Student: What is the starting design, and how does it sit on its target?

The target, a Flavobacterium NTF2 fold immunity protein domain-containing protein: MKYTYDTPEEAVASLEKAYSNEDINAIILCKDFIEEAKFILEQTVEAYNLENIELIEETAKALESSLVLTLQENGFPNFKNLKSEIFNLQRFKDNIYVVDERVTYPDNTIYETRIFLSFKNGVWKVALVEE

The starting nanobody: QVQLQESGGGLVQAGGSLRLSCAAAGRTSTVVNFGWFRQAPGKEREFVGTMINISGSTYYADSVKGRFIISRDNAKNTVYLQMNSLKPEDTAVYYCAALGATVGNLGWYFYWGQGTQVTVSS

Tutor: It lies mainly against helices. Numbering each chain sequentially, CDR1 and CDR2 follow the target from N52 to E73, while CDR3 reaches target Y19, I40, T44, T70 and P77. Framework residues F37 and F47 rest on target T44 and V45. Every structure and binding effect here is a computed judgment, not a measurement. Each step makes replacements in the template, the best design so far.

Student: The first step is S55→W and Y59→W in CDR2. S55 hydrogen-bonds to target E58, and Y59 lies against target N52, E54 and L55. What happens?

Tutor: Predicted affinity decreases. W55 meets target K61 and A62, and W59 covers E54, L55 and E58. Binder positions 55 and 57 both lose their hydrogen bonds to target E58, which the added bulk may not repay.

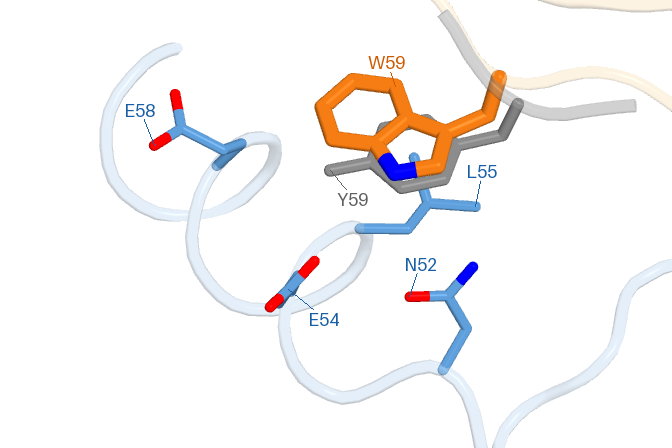
Y59→W beside target N52, E54, L55 and E58, with the old side chain gray, the new one orange and target residues blue. Dashes in these pictures mark polar contacts in a single prediction; only those that persist from model to model count as bonds in the text.

Student: What about S29→R in CDR1, with A101→L and G104→E in CDR3? S29 hydrogen-bonds to target E73, A101 touches target T70, and G104 has no lasting partner.

Tutor: This scores above the start and becomes the template. R29 forms a salt bridge with target E73, L101 reaches target L67, and E104 stays unengaged. Binder R27 and V103 also pick up target T70 and N74, respectively. Charge pairing and hydrophobic packing could both help, but their shares are unknown.

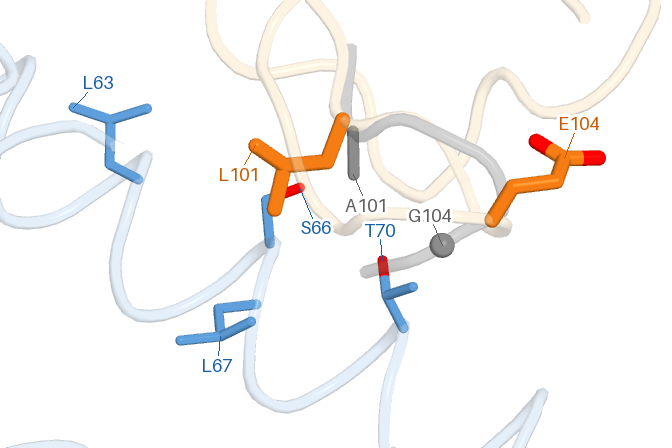
A101→L and G104→E with target L63, S66, L67 and T70.

Student: Next come V32→T, Y59→K and V103→R. V32 sits on target A62 and L63, Y59 on target E54, L55 and E58, and V103 on target N74.

Tutor: Predicted affinity is far lower, and the complex cannot be placed reliably. Making these packing residues polar or charged may be costly, though there are no trustworthy contacts to show it.

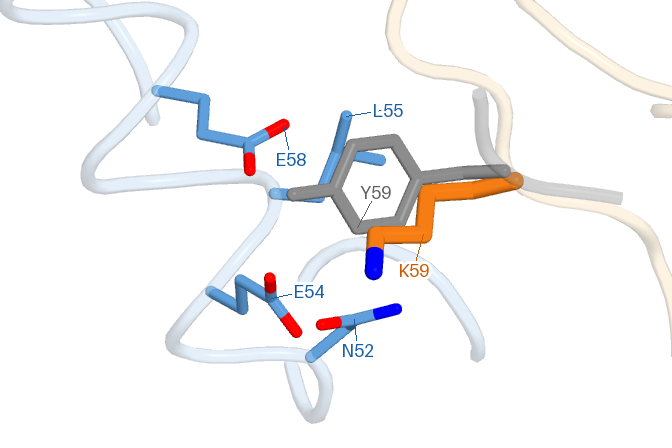
Y59→K with target N52, E54, L55 and E58.

Student: And I52→S, I54→L and L106→Q? In CDR2, I52 touches target E58, and I54 target A62 and S65. In CDR3, L106 nestles among target Y19, L67, L71 and P77.

Tutor: That scores far below the template. L54 still packs, but S52 only grazes the target. Q106 hydrogen-bonds to target Y19 while leaving the rest of that hydrophobic pocket, probably a poor trade.

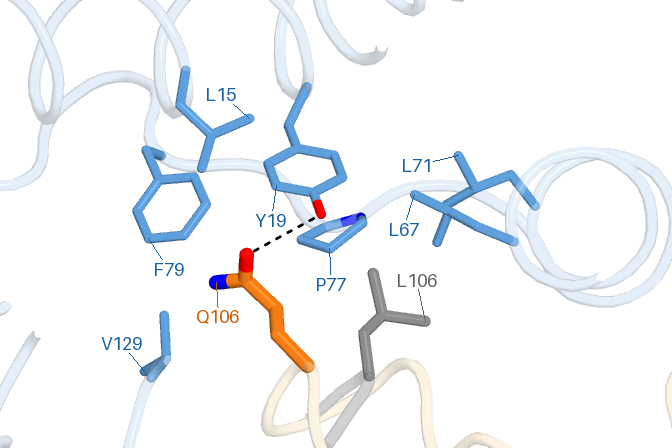
L106→Q with target L15, Y19, L67, L71, P77, F79 and V129.

Student: Suppose that same leucine takes L106→F, together with F110→V, where F110 leans on target T44.

Tutor: Predicted affinity is about unchanged, so the template stays. F106 packs against target T70, L71 and P77, and V110 hardly reaches T44. The pocket may tolerate another hydrophobic shape, though opposing effects could be cancelling.

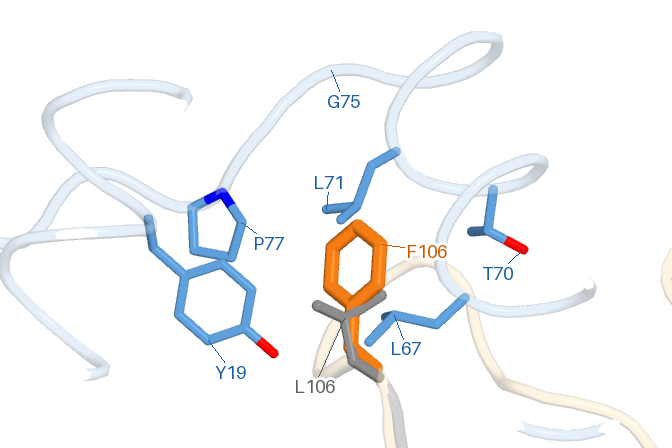
L106→F with target Y19, L67, T70, L71, G75 and P77.

Student: What does G107→L do alone? That CDR3 glycine has no regular contact.

Tutor: Predicted affinity increases, and L107 joins the template. It rests on target V129, in a strand, and on E131. As the sole replacement it earns the credit, probably by covering surface that glycine leaves bare.

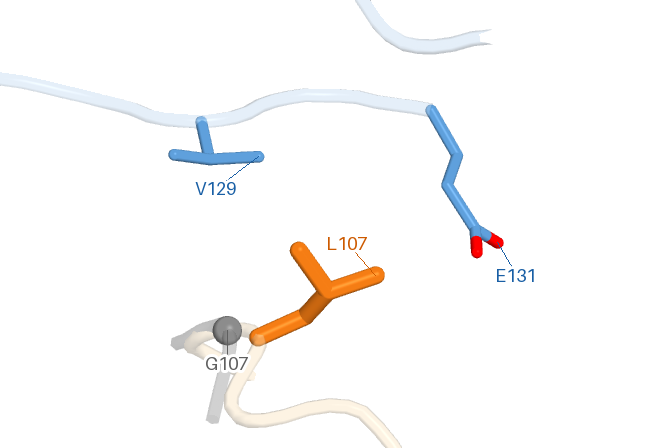
G107→L with target V129 and E131.

Student: Now N33→S, V103→N and L106→G. N33 in CDR1 has no steady partner, V103 touches target N74, and L106 meets target Y19, L67 and P77.

Tutor: The variant scores below the template. Neither S33 nor N103 engages, and G106 merely brushes target E36 and L67. Binder R27 and N105 also lose hydrogen bonds. Emptying the pocket is a plausible cause, among several.

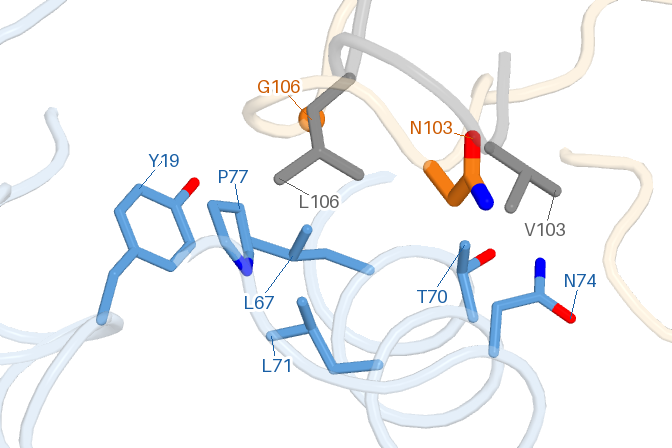
L106→G and V103→N with target Y19, L67, T70, L71, N74 and P77.

Student: How about T30→V, S55→A and L107→Y? T30 in CDR1 touches target L69 and bonds to S66 through the backbone. S55 bonds to target E58, and L107 covers target V129 and E131.

Tutor: Predicted affinity is lower. V30 and Y107 keep the same partners, but A55 cannot hydrogen-bond to target E58, and binder I54 slips off target A62 and S65. A looser CDR2 may explain it.

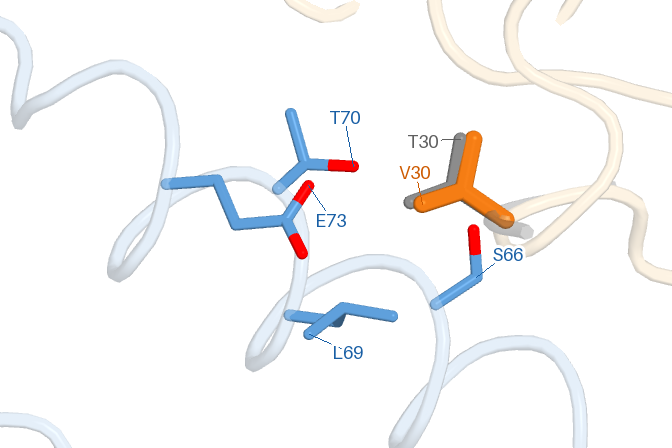
T30→V with target S66, L69, T70 and E73.

Student: Then R29→Y, S55→A and L106→N, at the salt bridge to target E73, the bond to target E58 and the pocket by target Y19?

Tutor: Predicted affinity decreases sharply. Y29 lies against target E73 and bonds to N74, but the charge pair is gone, as are binder R27's hydrogen bonds. A55 and N106 make only faint contact, so all three sites may contribute.

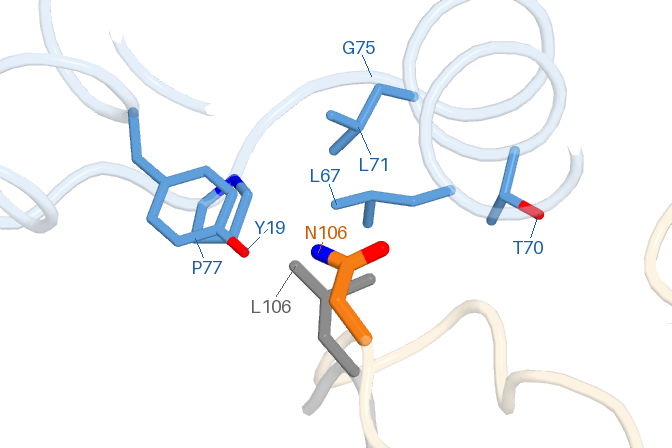
L106→N with target Y19, L67, T70, L71, G75 and P77.

Student: Consider R29→K, T30→R and I54→W. R29 pairs with target E73, T30 meets target S66 and L69, and I54 sits on target A62 and S65.

Tutor: It scores far below the template. R30 takes over the salt bridge and bonds to target T70 and N74, while K29 barely reaches L69 and W54 retains only A62. Tryptophan may fit poorly against the helix, but the contacts hardly explain so large a drop.

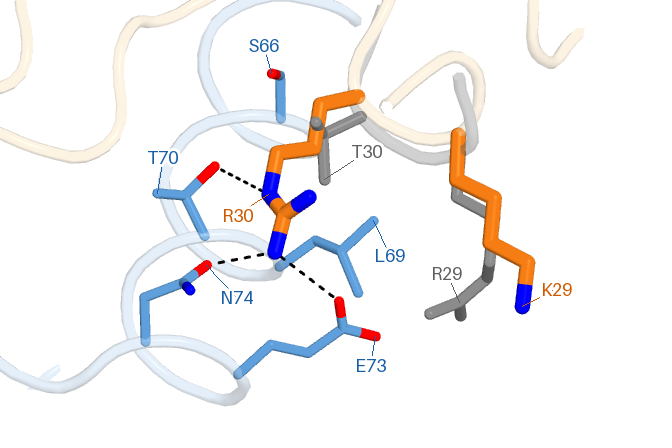
T30→R and R29→K with target S66, L69, T70, E73 and N74.

Student: What of T30→M, L101→P and L107→Q? T30 again starts on target S66 and L69, L101 on target L67 and T70, and L107 on target V129 and E131.

Tutor: It scores about level, and the template is kept. M30 extends to target T70 and E73, P101 largely lets go, and Q107 bonds to the backbone of target V129. Binder W108 trades target E36 for a bond to S66 and packing on L67. Gains and losses seem to balance.

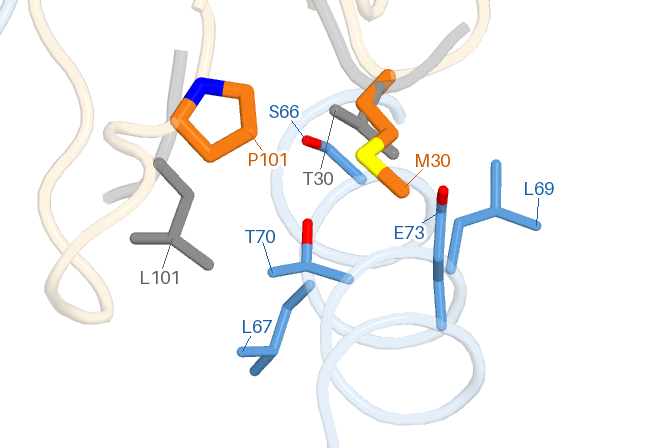
T30→M and L101→P with target S66, L67, L69, T70 and E73.

Student: And S55→Y with F110→N? S55 bonds to target E58, while F110 covers target I40 and T44.

Tutor: Predicted affinity is higher, making this the template. Y55 lies along target E58 and K61, whereas N110 scarcely touches T44. The ring may suit the carbon stems of those charged side chains, although neither replacement is tested alone.

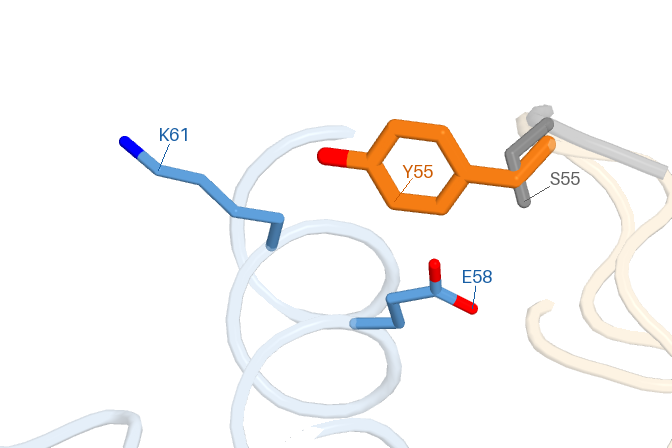
S55→Y with target E58 and K61.

Student: Next are T30→E, V32→D and S57→R. T30 meets target S66 and L69, V32 target A62 and L63, and S57 in CDR2 bonds to target E58.

Tutor: Predicted affinity decreases greatly, and no dependable pose emerges. Aspartate would put charge on a hydrophobic patch, and glutamate might repel target E73, but both explanations are conjecture.

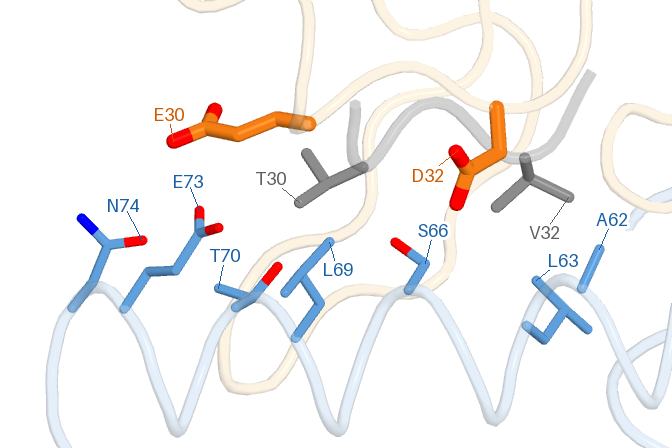
V32→D and T30→E, laid onto the earlier design's pose, with target A62, L63, S66, L69, T70, E73 and N74.

Student: What about T50→P, S57→G and L106→Y? T50 in CDR2 has no stable contact, S57 bonds to target E58, and L106 touches target Y19 and P77.

Tutor: This scores far below the template, with the binder's position uncertain. Proline could distort the base of CDR2, glycine removes a hydrogen-bonding hydroxyl, and tyrosine might crowd the pocket. None can be singled out.

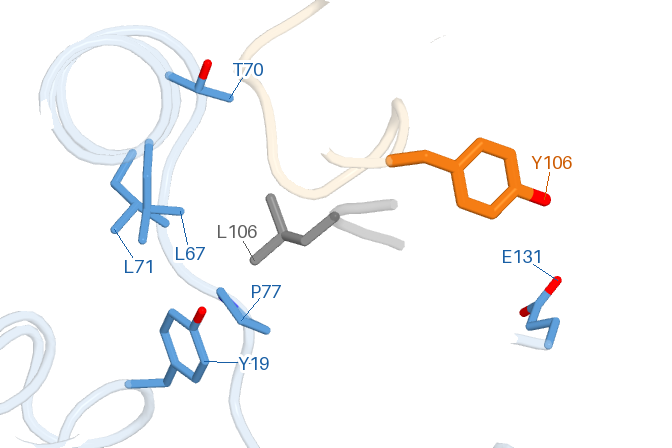
L106→Y, laid onto the earlier design's pose, with target Y19, L67, T70, L71, P77 and E131.

Student: And T50→R, Y55→M and L106→F? T50 is unengaged, Y55 rests on target E58 and K61, and L106 on target Y19 and P77.

Tutor: Predicted affinity is lower. R50 only skims the target, and F106 again meets target T70, L71 and P77. M55 keeps target E58, but both it and binder I54 lose K61. Since F106 appeared earlier without a net loss, suspicion leans toward the CDR2 replacements.

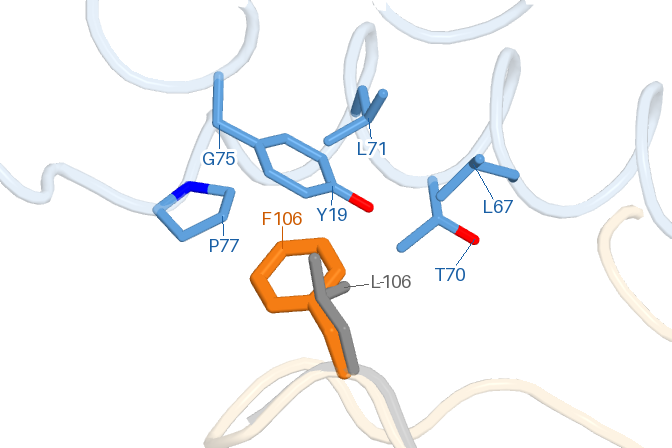
L106→F with target Y19, L67, T70, L71, G75 and P77.

Student: Which design comes out best?

Tutor: The template carrying S29→R, A101→L, G104→E, G107→L, S55→Y and F110→N. It scores far above the start, with a confidently predicted interface, although R29's salt bridge is no longer among its steady contacts.

Its sequence: QVQLQESGGGLVQAGGSLRLSCAAAGRTRTVVNFGWFRQAPGKEREFVGTMINIYGSTYYADSVKGRFIISRDNAKNTVYLQMNSLKPEDTAVYYCAALGLTVENLLWYNYWGQGTQVTVSS

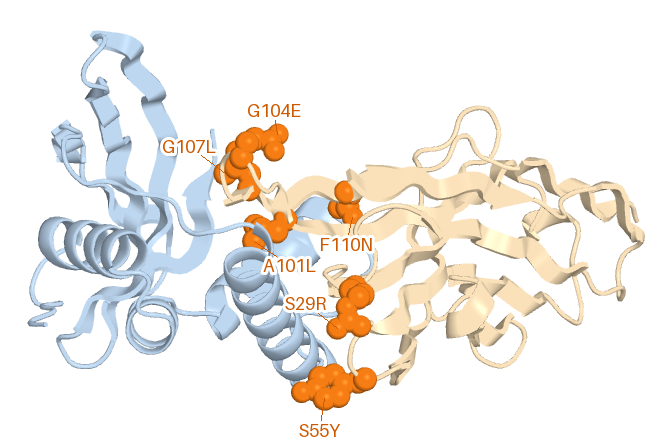
The final complex, with the target pale blue, the binder pale orange and side chains that differ from the start as orange spheres.

Student: So what does this target want from a binder?

Tutor: The predictions favor hydrophobic packing bordered by hydrogen bonds. The clearest evidence is for leucine at binder 107, over target V129 and E131. The best design also has L106 by target Y19 and P77, L101 on target L67 and T70, V32 and I54 around target A62, and W108 spanning target E36, I40, L63 and S66. Around target E58, the predictions favor packing from binder I52 and Y55 and hydrogen bonds from S57 and Y59. Binder R27 bonds to target T70 and N74, while position 110 seems not to need a ring.

They disfavor polar residues or glycine at binder 106, polar or charged residues at 32, and losing CDR2's hydrogen bonds to target E58 wholesale. Those warnings come from combined replacements, so each is an inference.